The target was glutaredoxin-1, with the sequence: MSAISQKSQESKTVGEYVEKLIQENPIMIFSKSYCPYCKKAKGIFETLNVKYKAIELDNNPDQFDGKDIQNYLKIKTKQGTVPNIFINSEHIGGSDDLSDANENGTLKEKLANPKKNSESQSTDI

The starting nanobody, numbered sequentially along its chain, was: QVQLVESGGGLVQVGGSLRLSCVVSGSISDFFLMGWYRQAPGKRREMVADIFYDGTTFYAGSVKGRFTISRDNAKKTSYLQMNNVKPEDTGVYYCRLFNGLTYWGQGTQVTVSS

A model of the two together, with the target as the first chain:
């Protein structure tokens, strides 16, 4: 299988790649396949019957190594651990943060509110 | 695929009432969230009301107490009952479905006249 042409090429940097994943997926989970906390976080969304996107940093099929992704996320969020969870481009945190949001009702609010919480930015709908 | 079709828009006098409907077609039978947004000319699209799978509702402050969202899962339909409408309620009203992915209807115009 030959590489994609320049016009349709993937992200040039790990940062662009990660930001695109976060932007394009309302629920984005950076995960590792063997991690029980990652399974717990996924289970919360599965119980709610909502679709989510997850990539497995220990087995990422895309062009960037999982270590580079995790390092970028650590700089971006100050969180170096998995699961690393974003909802509508907002950093939620890890498994405990998600569980807390689910239990106190704020998870529903975050899921309901598409990316539109900046004073000067707007979403084109 | 999934399609959302709004109906019930039109002209309504200040203080009057109007009921919008949104019918979802396609193979999806369970919805986490159904909602209504609106967009006035020259303004950003804003949330009006949301109703979750368990019946919990959220409203924009500007419509609280005047608008009521409801859903009929058997008919795959959400409703927005608009009471005591004001000129600022004028705009295009869009139905939204969220199940981890977001789907939008084409919109229905609501015009509030004095």
């Amino acid at each position: 299988m030959s590489a994609i042409s320049q016009k349709s090429q993937e992200s040039k940097t790990v940062g662009e790649y990660v930001e695109k994943l976060i932007q394009e997926n309302p629920i984005m989970i950076f995960s590792k396949s063997y991690c029980p906390y990652c399974k717990k976080a996924k289970g919360i969304f599965e119980t709610l019957n909502v679709k989510y996107k997850a990539i497995e940093l220990d087995n990422n099929p895309d062009q960037f190594d999982g270590k580079d992704i995790q390092n970028y996320l650590k700089i971006k969020t100050k969180q170096g651990t998995v699961p690393n969870i974003f909802i509508n481009s907002e950093h939620i945190g890890g498994s405990d943060d998600l569980s807390d949001a689910n239990e106190n009702g704020t998870l529903k609010e975050k899921l309901a509110n598409p990316k539109k919480n900046s004073e000067s930015q707007s979403t084109d709908i | 695929q999934v399609q959302l079709v709004e109906s019930g828009g039109g002209l309504v006098q200040v203080g009057g009432s109007l009921r919008l409907s949104c019918v979802v077609s396609g193979s999806i039978s369970d919805f986490f969230l159904m909602g209504w947004y609106r967009q006035a000319p020259g303004k950003r699209r804003e949330m009006v009301a949301d109703i979750f799978y368990d019946g919990t509702t959220f409203y924009a402050g500007s419509v609280k107490g005047r608008f009521t969202i409801s859903r009929d899962n058997a008919k795959k339909t959400s409703y927005l009952q608009m009471n005591n409408v004001k000129p600022e309620d004028t705009g295009v009203y869009y139905c939204r479905l969220f199940n981890g992915l977001t789907y939008w209807g084409q919109g229905t115009q609501v015009t509030v006249s004095s």

All structures and changes in binding came from computational prediction, and none was measured in the laboratory.

The first mutant combined F32Y and L33P in CDR1 with F98Y in CDR3. Binder F32 had packed against target L48, V50, K108 and L111, binder L33 against target A112, and binder F98 against target P26 and L111. As a result of these changes, predicted affinity fell sharply, and the starting design remained the working design. No reliable binding pose emerged. The added hydroxyls may have suited this largely nonpolar patch poorly, or the proline may have distorted CDR1, but the effects could not be separated.

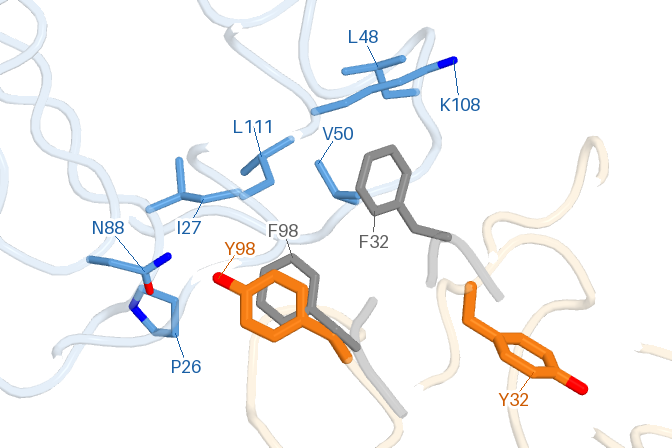
F98Y and F32Y on the earlier pose near target P26, L48, V50 and L111, with old side chains gray, new ones orange and target residues blue. Only one of the repeated predictions is pictured each time, with dashes for its possible hydrogen bonds; the text follows the consensus of the predictions, so the two can differ.

F58N replaced a CDR2 phenylalanine that had rested against target E109. Compared with the working design, modelled binding was much stronger, and this mutant became the working design. The asparagine made no stable contact with the target. The binder shifted, losing the contacts of its F98 with target P26 and its L101 with target K51. These contacts did not explain the gain, although an aromatic ring beside a charged glutamate may have hindered a better overall fit.

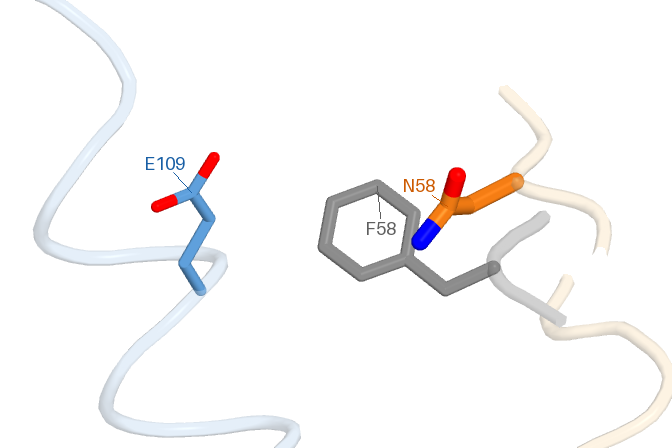
F58N beside target E109.

The next mutant carried D50I and Y53V in CDR2 and N99Q in CDR3. Binder D50 had only grazed target A112, binder Y53 had packed against target L48, and binder N99 had formed a backbone-to-backbone hydrogen bond with target K51. Introduced together, the changes severely compromised predicted affinity and were dropped. The complex could not be modelled with confidence. Glutamine retains the backbone groups that made the hydrogen bond, so any harm from N99Q was probably indirect, and no single change could be blamed.

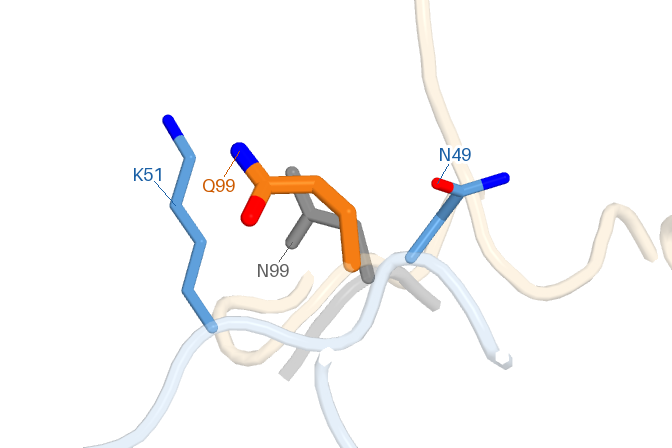
N99Q near target N49 and K51.

F98L altered the CDR3 phenylalanine, which in the working design lay against target V50 and L111. Relative to that design, F98L made the nanobody a far poorer predicted binder and was not kept. No dependable pose was found. Because leucine is also hydrophobic, the result suggested that this site needed the size or flat face of the ring as well as its nonpolar character.

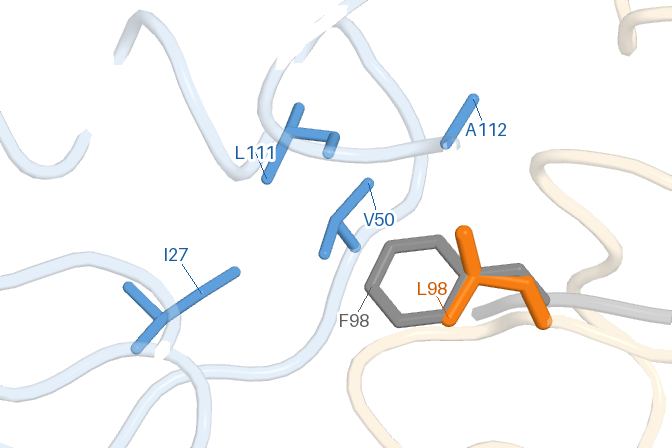
F98L near target I27, V50, L111 and A112.

D30N neutralized a CDR1 aspartate that had packed against target N49. In short, binding was predicted to be about the same, and the working design kept D30. The asparagine stayed against target N49 and added a hydrogen bond to its backbone. As the pose shifted, binder F98 and L101 regained target P26 and K51, respectively, while binder Y53 lost target L48. These gains and losses may have offset one another.

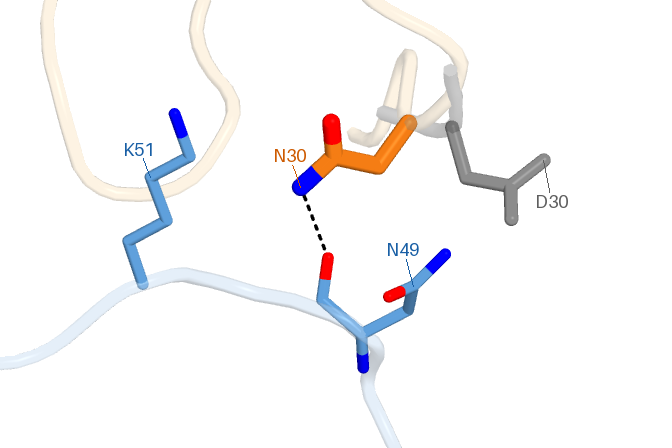
D30N near target N49 and K51.

L33P in CDR1 was then combined with L101G and T102D in CDR3. Binder L33 had contacted target A112, whereas binder L101 and T102 had no persistent target contact in the working design. With these changes, computed affinity decreased steeply, and the mutant was discarded. Its position on the target was uncertain. Proline restricts the backbone and glycine loosens it, so either loop may have lost its binding shape. L33P had now appeared in two unfavorable mutants, though never alone.

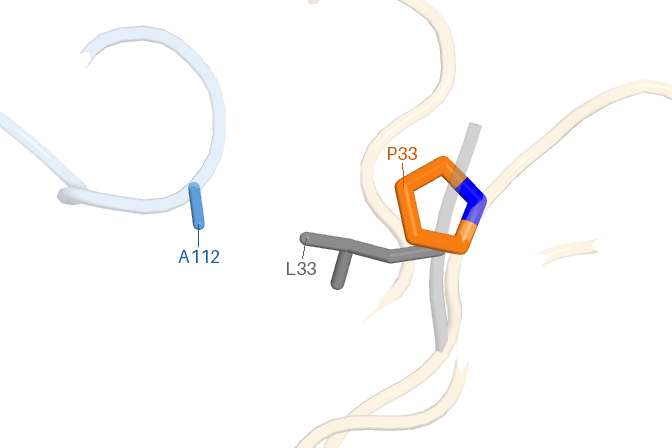
L33P on the earlier pose beside target A112.

Y53L exchanged the CDR2 tyrosine that packed against target L48 for a smaller, aliphatic residue. Against the working design, predicted binding was weaker, and the tyrosine was retained. The binder moved, and the leucine only brushed target N49. Leucine probably lacked the reach and broad surface with which the ring had covered target L48.

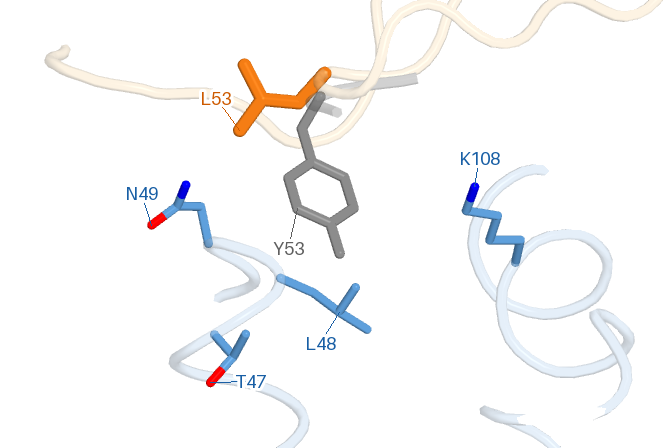
Y53L near target T47, L48, N49 and K108.

Another mutant brought together F31K and L33D in CDR1 and Y53S in CDR2. Binder F31 had made marginal contact with target N49, while binder L33 and Y53 had packed against target A112 and L48, respectively. Once introduced, the set gave a greatly reduced predicted affinity and was rejected. No credible pose remained. A carboxylate beside the methyl group of target A112 was plausibly costly, as was the loss of the ring at binder position 53, but this mutant isolated neither effect.

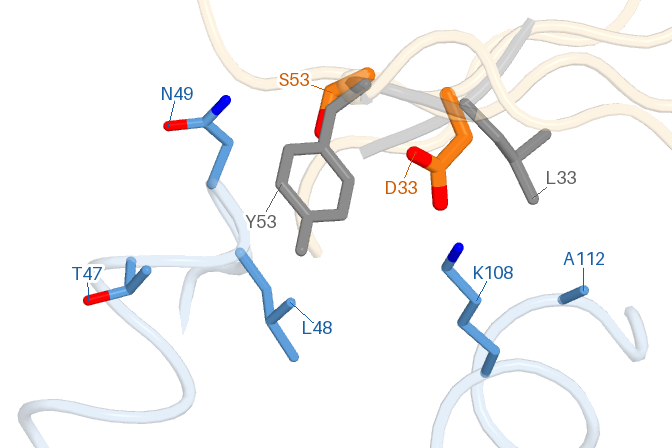
L33D and Y53S on the earlier pose near target L48, N49, K108 and A112.

Y53Q in CDR2 was tested with F98L and N99D in CDR3. The original residues had supplied, respectively, packing on target L48, packing on target V50 and L111, and the backbone hydrogen bond with target K51. Relative to the working design, the mutant was modelled as a much poorer binder and was set aside. It had no well-defined pose. F98L alone had already produced a large predicted loss and could have accounted for this one, leaving the effects of the other changes unknown.

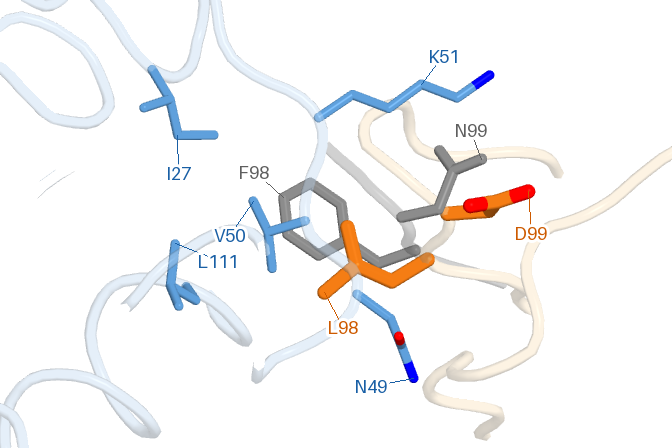
F98L and N99D on the earlier pose near target N49, V50, K51 and L111.

D30N in CDR1 was next paired with T56E and N58R in CDR2. Binder D30 had rested on target N49, binder T56 had hydrogen-bonded to target K108, and binder N58 had lacked a stable partner. Taken together, the changes were predicted to improve binding, and all three entered the working design. In a shifted pose, binder N30 both packed against and hydrogen-bonded to target N49, binder E56 formed a salt bridge with target K108, and binder R58 hydrogen-bonded to target N113. Binder F98 and L101 also recovered target P26 and K51. D30N alone had made little difference, which pointed to the CDR2 changes or to the combination. Glutamate complemented the lysine's charge and arginine offered a long hydrogen-bond donor, but their contributions were not resolved.

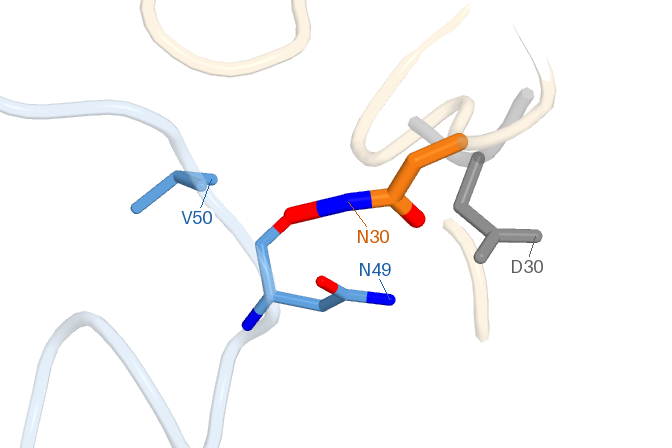
D30N near target N49 and V50.

R96W replaced a CDR3 arginine that had hydrogen-bonded to the backbone of target A112 and packed against target P114. As a result of R96W, predicted affinity dropped markedly, and the arginine stayed. The mutant could not be placed reliably on the target. A rigid, bulky indole was probably unable to reproduce the way the flexible arginine reached the backbone while lying along the proline.

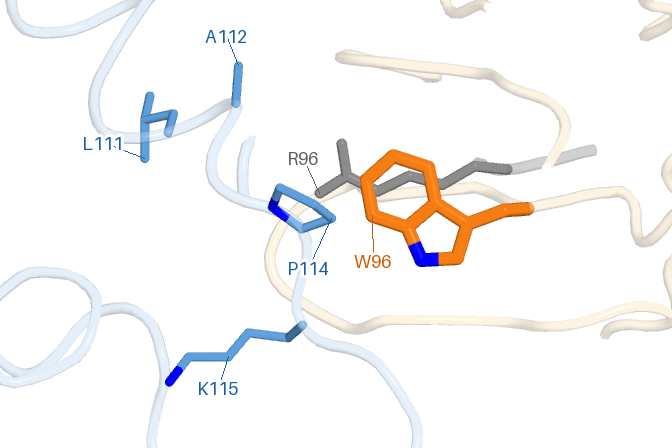
R96W near target L111, A112, P114 and K115.

R96N put a short polar residue in place of the same arginine, the partner of target A112 and P114. Versus the working design, computed binding was far weaker, and the change was not adopted. The asparagine held no lasting target contact. Binder R58 also lost its hydrogen bond to target N113, and binder F98 and L101 lost target P26 and K51. Together with R96W, this suggested that neither bulk nor polarity was sufficient, and that the arginine's reach and hydrogen bonding helped seat the wider interface.

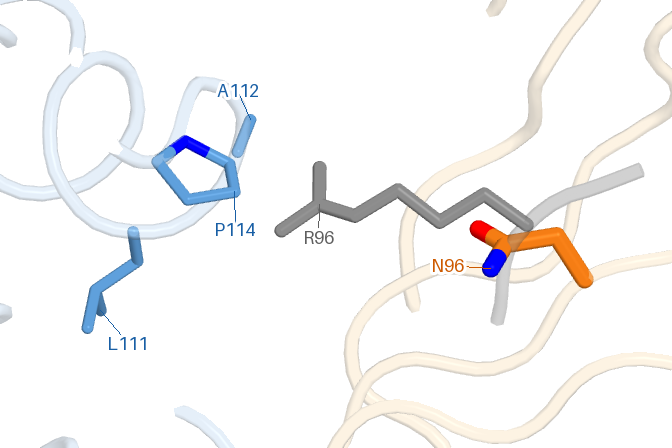
R96N near target L111, A112 and P114.

N30I placed a nonpolar residue in CDR1 where the asparagine had packed against and hydrogen-bonded to target N49. In the working design, this change lowered expected affinity and was not carried forward. Isoleucine preserved the packing but could not form the side-chain hydrogen bond, and a new salt bridge between binder framework R44 and target E119 did not compensate. Since aspartate and asparagine had performed similarly earlier, the position appeared to favor a small polar side chain.

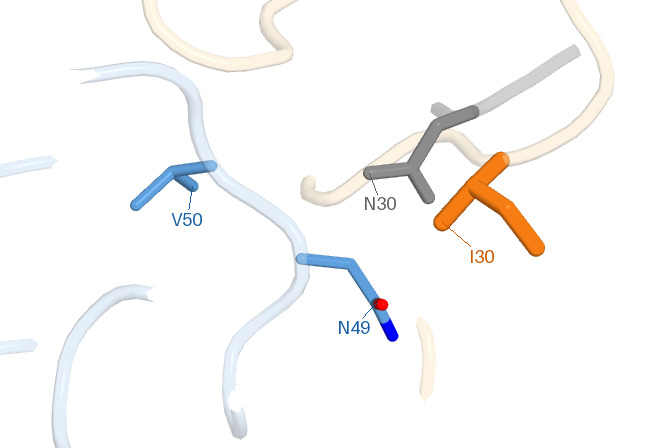
N30I near target N49 and V50.

D54N and R58Q in CDR2 were combined with L101H in CDR3. Binder D54 had formed a salt bridge with target K108, binder R58 had hydrogen-bonded to target N113, and binder L101 had packed against target K51. Compared with the working design, this mutant was a far poorer predicted binder and was discarded. No trustworthy pose was obtained. Removing a negative charge beside target K108 was a plausible cause, although the shorter residue at binder position 58 or the more polar one at 101 could also have contributed.

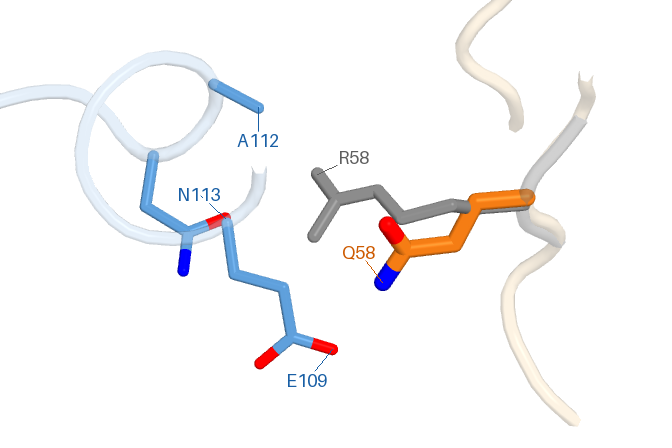
R58Q on the earlier pose near target E109, A112 and N113.

A further mutant carried F32H in CDR1, R58V in CDR2 and F98L in CDR3. Binder F32 had lain against target L48, V50, K108 and L111, binder R58 had bonded to target N113, and binder F98 had contacted target P26 and L111. In brief, much worse binding was predicted, and the working design stood. The pose was again uncertain. Histidine brought polarity to a nonpolar patch and valine had no side-chain hydrogen-bond donor, but the presence of F98L, already unfavorable alone, prevented a separate judgment of either.

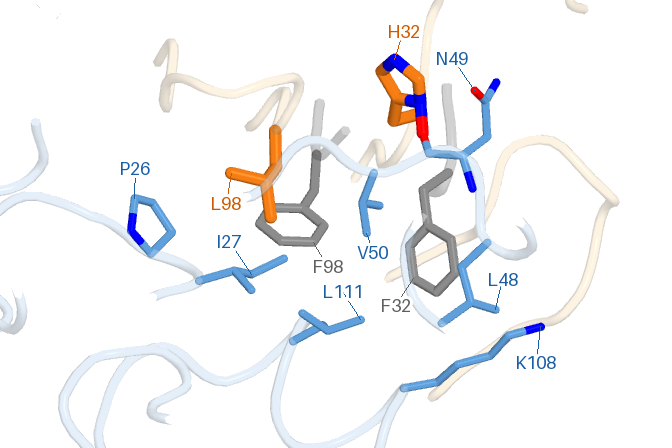
F32H and F98L near target P26, L48, V50, K108 and L111.

N30D in CDR1 and R58F in CDR2 restored two starting residues, alongside L101G in CDR3. Binder N30 and R58 had hydrogen-bonded to target N49 and N113, respectively, and binder L101 had packed against target K51. As a result of these changes, modelled affinity decreased substantially, and none was kept. The pose shifted, and none of the new residues maintained contact with the target. The loss was consistent with the earlier benefit of removing F58, although the accompanying changes may have shared responsibility.

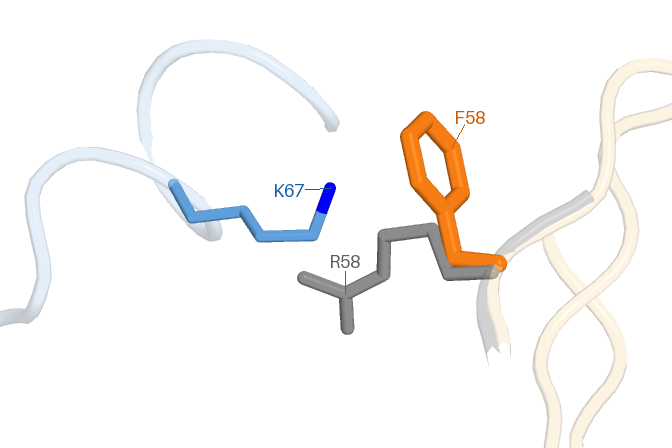
R58F near target K67, with the earlier binder laid onto the new pose.

The best design overall carried D30N, T56E and F58R, the last reached by way of asparagine. It was predicted to bind far better than the starting nanobody, with a confidently modelled interface.

Its sequence was: QVQLVESGGGLVQVGGSLRLSCVVSGSISNFFLMGWYRQAPGKRREMVADIFYDGETRYAGSVKGRFTISRDNAKKTSYLQMNNVKPEDTGVYYCRLFNGLTYWGQGTQVTVSS

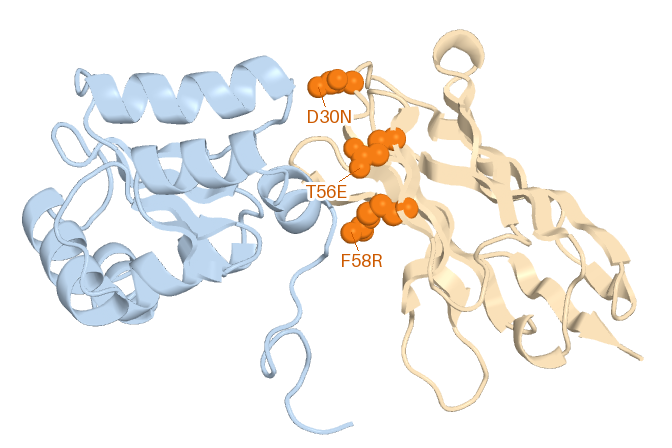
The final complex, with the target pale blue, the binder pale orange and side chains that differ from the start as orange spheres.

Overall, the predictions favored a hydrophobic center bordered by matched polar groups. Phenylalanines at binder positions 32 and 98 covered the target patch formed by P26, L48, V50, K108 and L111. Binder L33 and F52 packed against target A112, and framework Y37 against target P114. Single changes supported keeping F98, the long, hydrogen-bonding R96 at target A112 and P114, and Y53, even though that tyrosine had no steady contact in the final model. The evidence for F32 and L33 came from contacts and combined changes, and that for F52 and Y37 from contacts alone.

At the margins, the favored design placed acidic residues at binder positions 54 and 56 against target K108, a small polar residue at 30 against target N49, and arginine at 58 within reach of target N113. Binder N99 and L101 met target K51 through backbone hydrogen bonding and packing. The predictions argued against phenylalanine at binder position 58, leucine at 53 or 98, tryptophan or asparagine at 96, and isoleucine at 30. Less directly, they also disfavored proline or charge at 33, glycine at 101 and loss of the charge at 54.